Student: A phenylalanine sits on a helix of this target, with a lysine and arginines nearby. The protein is a CopG family transcriptional regulator from Eubacteriales, possibly just one domain of it.

The target sequence is: MPTVKFSLNDEYYAVLKEMAKEDGVSIQDCVRNRLFNVKTIFTPAEAVDRVMKKCESGEYEKGTTFTLPKLYGESWTIERGVAGAFGKQFFNYVTDVCPEKIGYVGMTNYGRHAQYVVK

The starting minibinder, 93 residues long, is: GPGDRRELRRLGREALRAYRAFRRLVRRRAPIEVIDASHDRVEAAFNAYEDVADESGLPPDPRLVRIYAIALDLLFQAWPRARRERRRRRRRR

Folding the sequences together gives this model.
Amino acid sequence: MPTVKFSLNDEYYAVLKEMAKEDGVSIQDCVRNRLFNVKTIFTPAEAVDRVMKKCESGEYEKGTTFTLPKLYGESWTIERGVAGAFGKQFFNYVTDVCPEKIGYVGMTNYGRHAQYVVK
Amino acid sequence: GPGDRRELRRLGREALRAYRAFRRLVRRRAPIEVIDASHDRVEAAFNAYEDVADESGLPPDPRLVRIYAIALDLLFQAWPRARRERRRRRRRR
Repeated sequence: MPTVKFSLNDEYYAVLKEMAKEDGVSIQDCVRNRLFNVKTIFTPAEAVDRVMKKCESGEYEKGTTFTLPKLYGESWTIERGVAGAFGKQFFNYVTDVCPEKIGYVGMTNYGRHAQYVVK
Repeated sequence: GPGDRRELRRLGREALRAYRAFRRLVRRRAPIEVIDASHDRVEAAFNAYEDVADESGLPPDPRLVRIYAIALDLLFQAWPRARRERRRRRRRR
């Protein structure tokens, strides 16, 4: 697989890092996705939509707890290097934008993932 | 093999070092941007550790998994606190 390497000044690098964080992907994936107009399913808005759809179907109800990997199931294809950034983005999104719908309840004892509850 | 276990132990110690630095910043109430950047380093160190564990077929140390969870919870507690503090300062104007 060919590799492309280029340098960025500190200002442009900071902008790119913020863009990648916003998109929920690695810097390399952010460049590829934006250059070739590829979309990711690993955004806070998409995750909340998945929760709401499960509530509408009855799979989730008030009091249901979940983690992002459990929510996405077989679609949880995110790379390890970016899953942490996505997790932080989701935490900030639900606490800022929809705290009435989803709450953070702590970490699982056995894993790397934050646990949330449907309100 | 024996080389894999040695590398895994080394990466585990690096992950602990990153955690301790991060924990120190949280305890001192450093600016949230500094705390978040330090947590990025914790994340990177634990990712490297888990990548080698996966490649080696060795289970990650349960104590390190718990430390990662503690670190993320500390960050998530720090984030809302910093937000509330900024809102109080704005209202005093």

How do they meet?

Tutor: All structures and outcomes here are computed, not measured. The binder's second helix, including positions 36 to 54, presents acidic side chains to the target's R80, K88 and R112. Its third helix, including positions 65 to 83, lies across the target's F91, Y104 and M107. The starting design is the current lead until a candidate beats it.

Student: The binder's V65 rests against the target's loop residue G111. Would ordering V65->I give me a better binder?

Tutor: No, an equivalent one is predicted. Isoleucine also reaches the target's R112, apparently to little benefit.

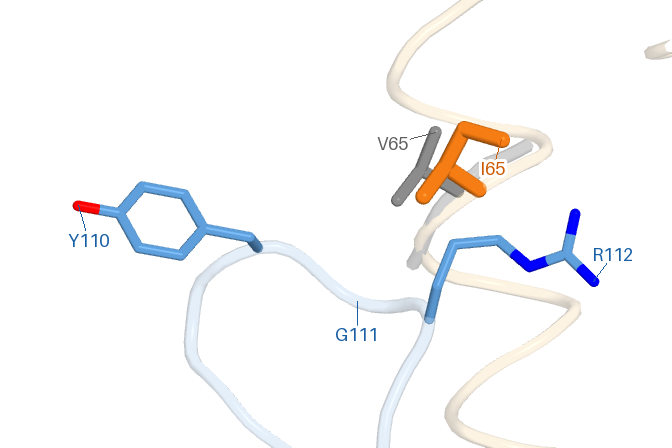
V65->I beside the target's Y110, G111 and R112, with the old side chain gray, the new one orange and target residues blue. Here and below, any dashes link polar atoms that lie close in one sampled model; a bond that most other predictions lack is treated as absent in the text.

Student: The binder's E50 forms salt bridges with the target's R80 and R112. Does E50->R make it stick better?

Tutor: No, predicted binding gets worse. Arginine still lies against both, but probably repels them, and the binder's E43 loses its bridge to R112.

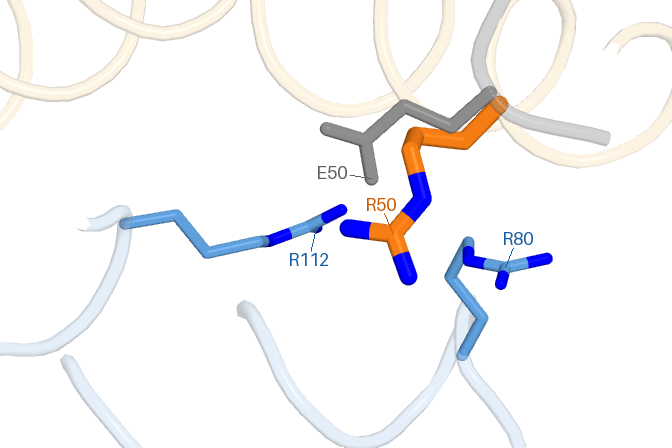
E50->R with the target's R80 and R112.

Student: The binder's W79 leans on the target's F91 and N92. Is W79->M favourable or unfavourable?

Tutor: Neither; it looks neutral in the model. Methionine keeps only the F91 contact, which may be enough here.

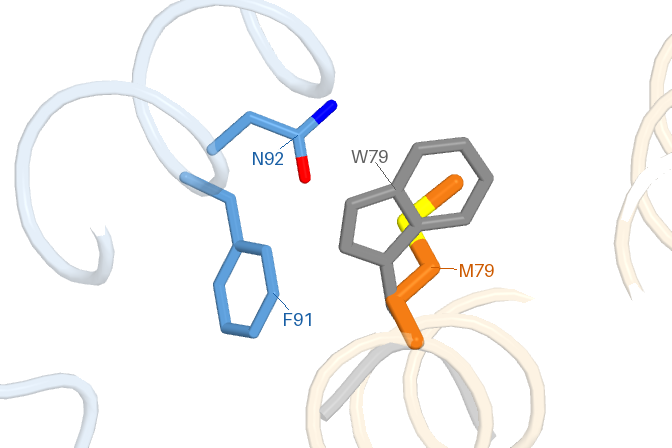
W79->M with the target's F91 and N92.

Student: The binder's F76 nestles among the target's K88, F91, Y104 and A114. Suppose F76->H were introduced?

Tutor: Binding is expected to weaken greatly. Histidine touches F91 and hydrogen-bonds to Y104, but loses K88 and A114. A smaller, polar ring probably suits this greasy hollow poorly.

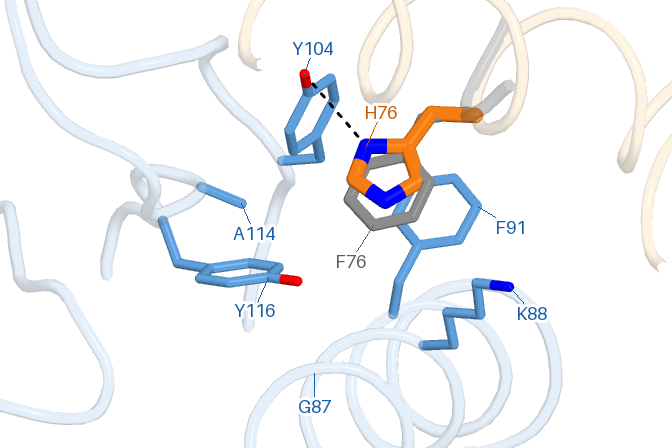
F76->H amid the target's K88, F91, Y104 and A114.

Student: The binder's E43 makes a salt bridge with the target's R112. With E43->K, does binding drop?

Tutor: Yes, it is predicted to drop sharply. No reliable bound arrangement emerges, so contacts cannot be described. Repulsion from the positively charged site is a plausible cause.

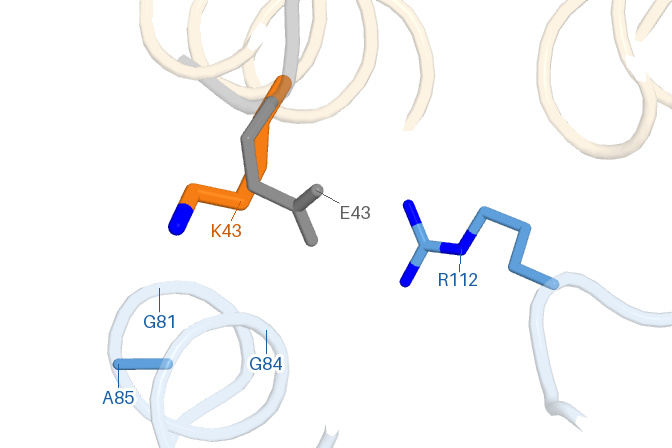
E43->K near the target's G84 and R112.

Student: Does E43->S, at that same bridging position, hold on as well as before?

Tutor: No, it holds on less well in the model. Serine finds no lasting partner, and the binder's N47 loses its hydrogen bond to the target's R112. Removing the negative charge seems costly even without reversing it.

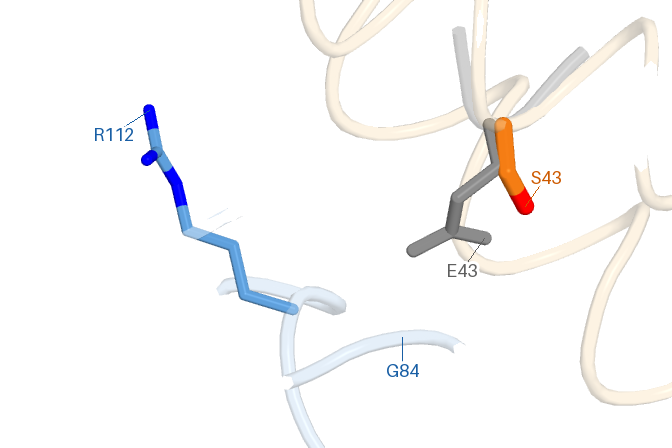
E43->S with the target's G84 and R112.

Student: The binder's P80 touches the target's F91. Would ordering P80->F give me a better binder?

Tutor: Yes, a better one is predicted, and it becomes the current lead. Phenylalanine meets the target's F91 and T95, while the binder's R83 also gains T95, though the binder's D36 and F76 lose touch with the target's K88. A broader side chain may help, as may removing proline from a helix.

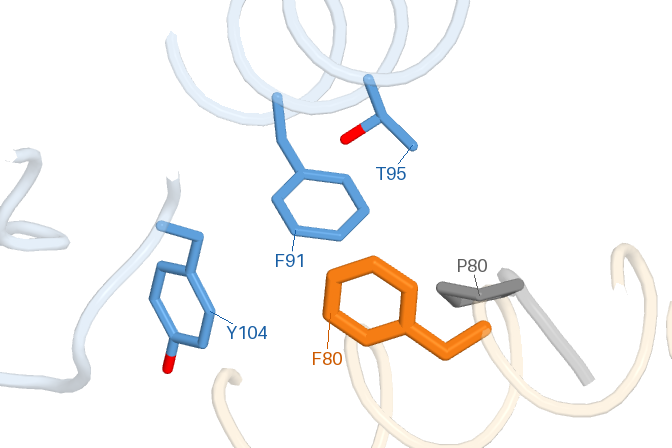
P80->F with the target's F91, T95 and Y104.

Student: In the current lead, F76 sits against the target's F91 and Y104. Does F76->M improve binding?

Tutor: No, it makes predicted binding much worse. Methionine touches both, but the binder's W79 loses the target's K88 and N92. A flexible chain probably cannot replace the broad, flat ring.

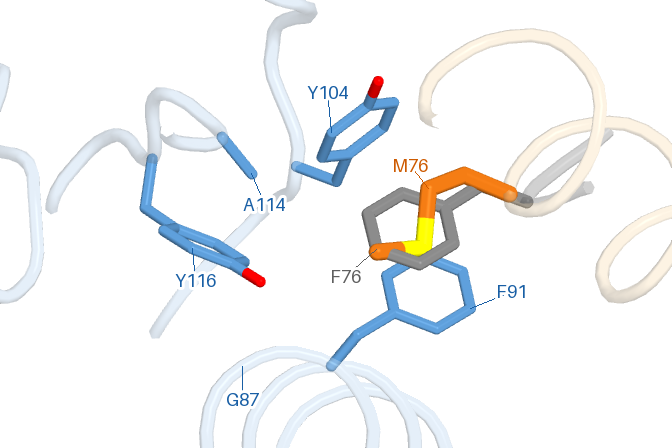
F76->M amid the target's F91, Y104 and A114.

Student: The binder's E43 now only grazes the target's G84 and K88. Is E43->D favourable?

Tutor: It looks neutral in the predictions. Aspartate forms a salt bridge with K88, suggesting that negative charge matters more here than length or partner.

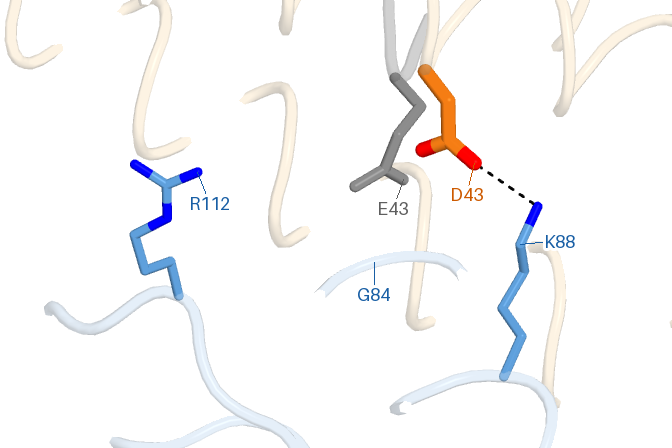
E43->D with the target's G84, K88 and R112.

Student: The binder's N47 contacts the target's R80 and hydrogen-bonds to its R112. What would N47->Y do?

Tutor: Binding would probably weaken, by the model. Tyrosine lies against the target's R80 and G81, but the added bulk apparently fails to repay the lost hydrogen bond.

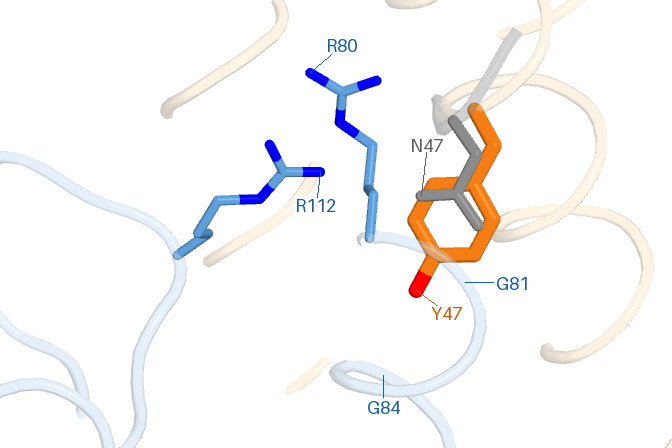
N47->Y with the target's R80, G81 and R112.

Student: Take the binder's F76 again, against the target's F91 and Y104. With F76->L, does binding drop?

Tutor: Yes, the predicted drop is large. Leucine reaches the same partners, so being hydrophobic and in contact seems insufficient without phenylalanine's size and shape.

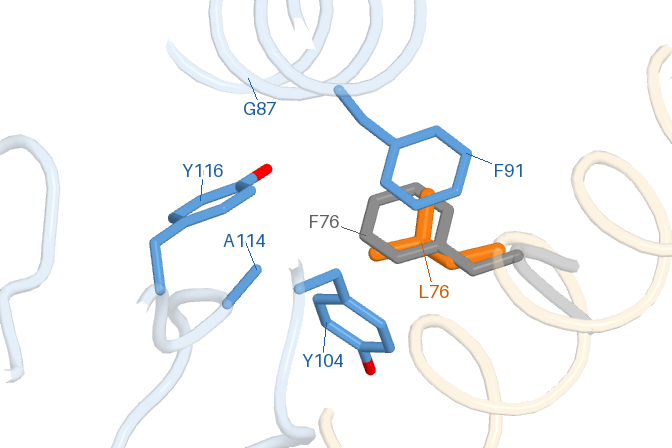
F76->L amid the target's F91, Y104 and A114.

Student: The binder's Y68 rests on the target's R112. Does Y68->D hold on as well?

Tutor: Yes, just as well in the model. Aspartate makes no consistent contact, while the binder's E43 gains a bridge to the target's K88. The ring may be dispensable, or shifts elsewhere may compensate.

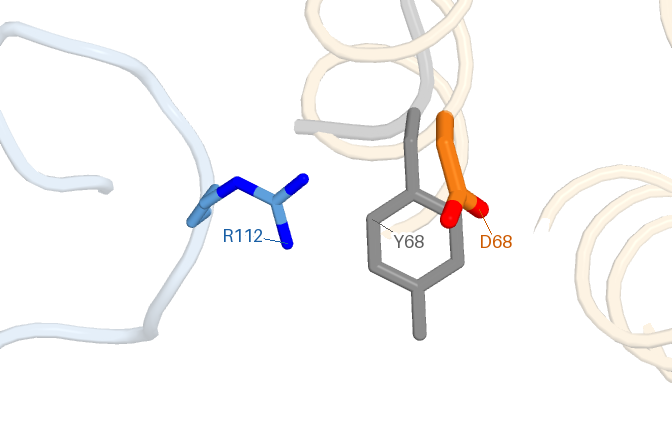
Y68->D with the target's R112.

Student: The binder's D73 hydrogen-bonds to the target's strand residue Y104. Would D73->E give me a better binder?

Tutor: No, a worse one is predicted. Glutamate merely brushes the target's Y104 and M107. The charge is unchanged, so the extra length probably spoils the hydrogen bond.

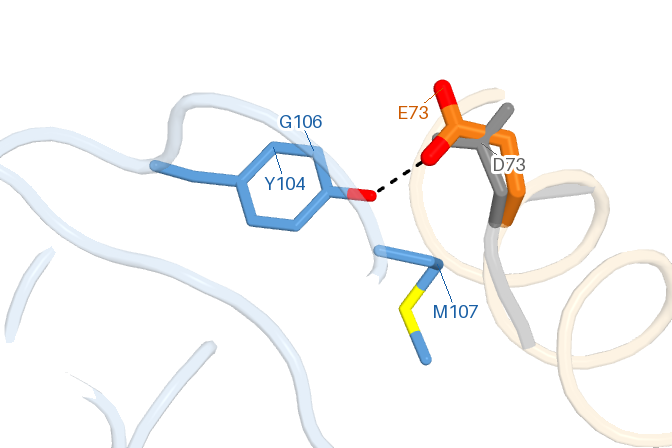
D73->E with the target's Y104, G106 and M107.

Student: The binder's D51 forms a salt bridge with the target's R80. Does D51->E make it stick better?

Tutor: No, computed binding stays roughly where it was. Glutamate hardly reaches R80, but the binder's E50 and D54 still pair with it, perhaps covering the loss.

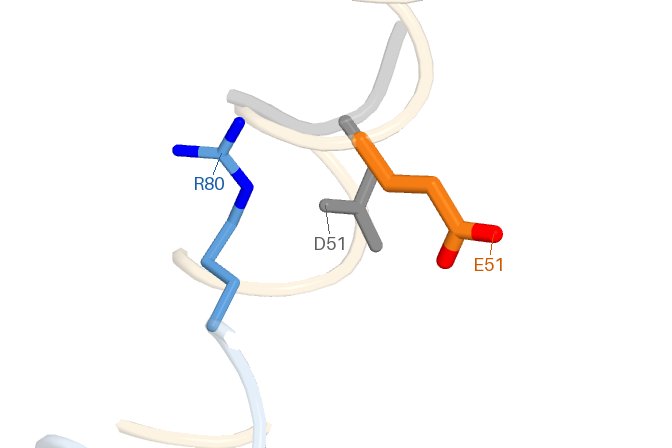
D51->E with the target's R80.

Student: The binder's F80 contacts the target's F91 and T95. Is F80->H favourable or unfavourable?

Tutor: Neither; it is predicted to be neutral. Histidine keeps F91 and loses T95, so this position seems to tolerate a polar ring.

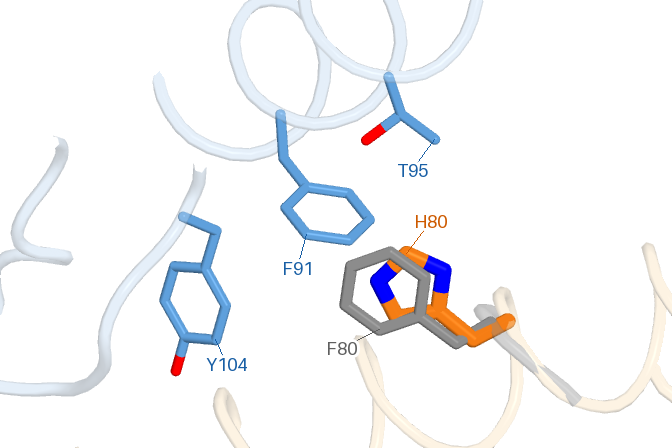
F80->H with the target's F91, T95 and Y104.

Student: Suppose D73->M replaced the binder's hydrogen-bonding partner for the target's Y104?

Tutor: Binding is expected to weaken. Methionine only skims the target's Y104 and M107. As with glutamate, losing aspartate's well-placed bond is the likely cost.

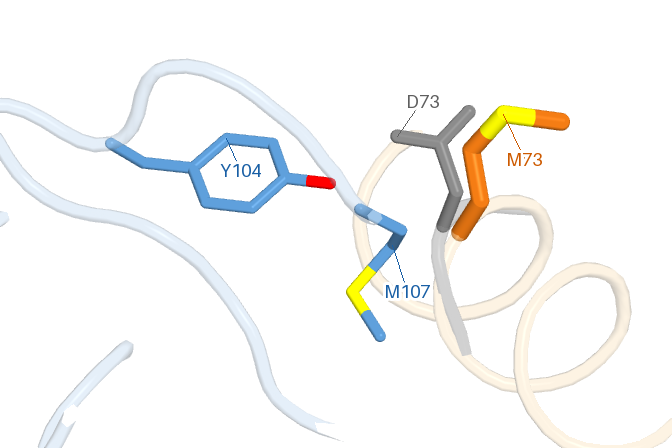
D73->M with the target's Y104 and M107.

Student: Return to the binder's F80, against the target's F91 and T95. With F80->Y, does binding drop?

Tutor: No, predicted binding climbs, and this candidate becomes the current lead. Tyrosine keeps F91, loses T95 and shows no new hydrogen bond, so the contacts leave the gain unexplained.

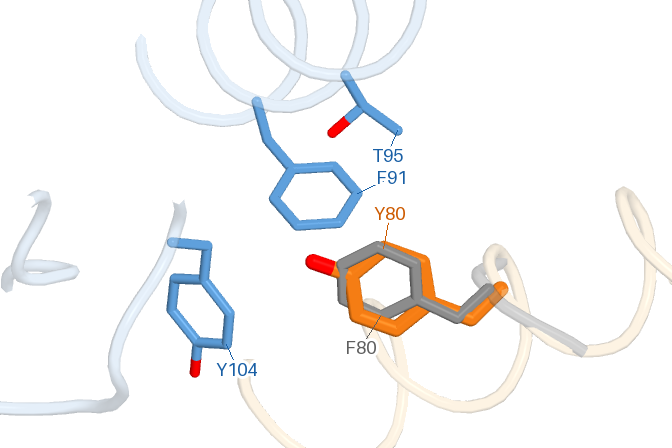
F80->Y with the target's F91, T95 and Y104.

Student: With Y80 in place, the binder's F76 still meets the target's F91 and Y104. Does F76->L hold on as well here?

Tutor: No, far less well in the model. Leucine again touches both, and tyrosine nearby does not rescue it, which points once more to the ring's fit.

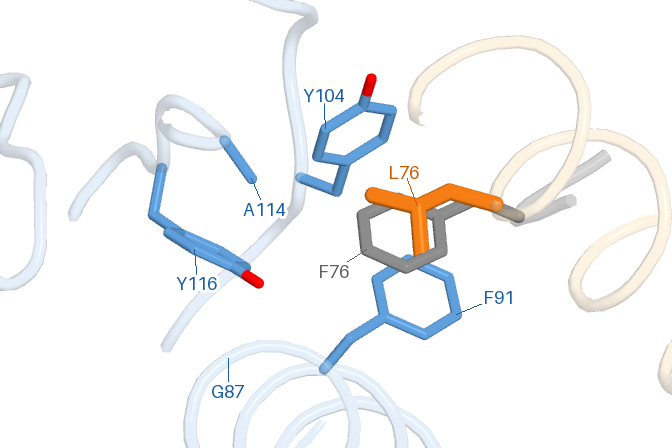
F76->L with the target's G87, F91, Y104 and Y116.

Student: The binder's D54 makes a salt bridge with the target's R80. Would ordering D54->Q give me a better binder?

Tutor: No, an equivalent one is predicted. Glutamine hydrogen-bonds to R80, which seems sufficient, although the binder's E43 loses the bridge to the target's R112 that it has in the current lead.

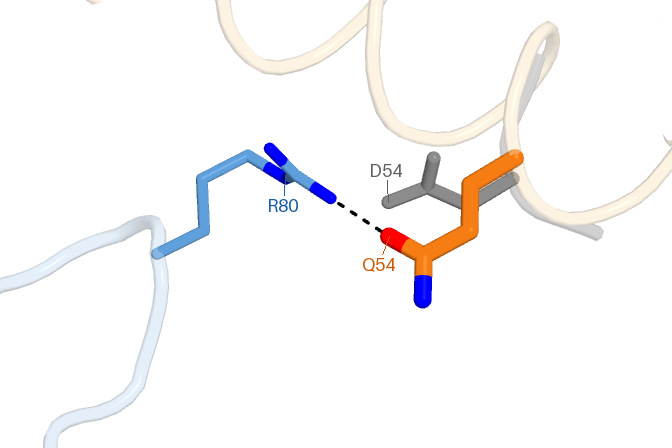
D54->Q with the target's R80.

Student: Which design comes out best?

Tutor: The one carrying P80->Y, reached through phenylalanine, with everything else unchanged. Its predicted binding is far better than the start's, and its interface is modelled with confidence.

Its sequence is: GPGDRRELRRLGREALRAYRAFRRLVRRRAPIEVIDASHDRVEAAFNAYEDVADESGLPPDPRLVRIYAIALDLLFQAWYRARRERRRRRRRR

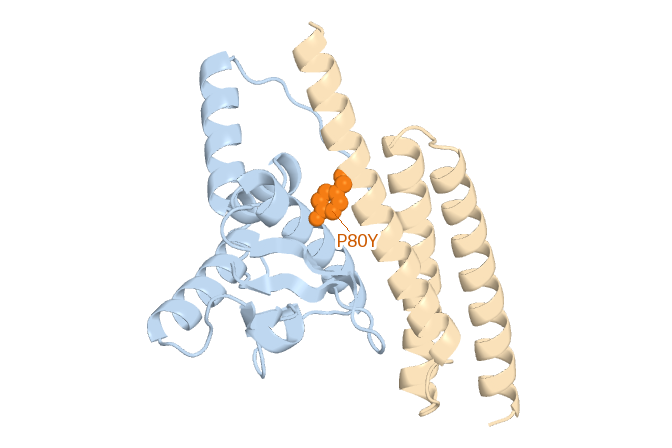
The final complex, with the target pale blue, the binder pale orange and the changed side chain, P80->Y, as orange spheres.

Student: So what does this target want from a binder?

Tutor: The predictions favor aromatic rings against the target's F91 and Y104. Keep phenylalanine at binder position 76, where histidine, methionine and leucine all fare far worse. At binder position 80, tyrosine does best, phenylalanine and histidine come next, and proline trails. Keep the short aspartate at 73 for its hydrogen bond to the target's Y104.

Facing the target's R80, K88 and R112, they favor an acid of either length at binder position 43, glutamate at 50 and asparagine at 47. Binder positions 51, 54, 65, 68 and 79 each tolerate the change tried, without gain. Avoid positive charge at 43 or 50, serine at 43, tyrosine at 47 and longer side chains at 73.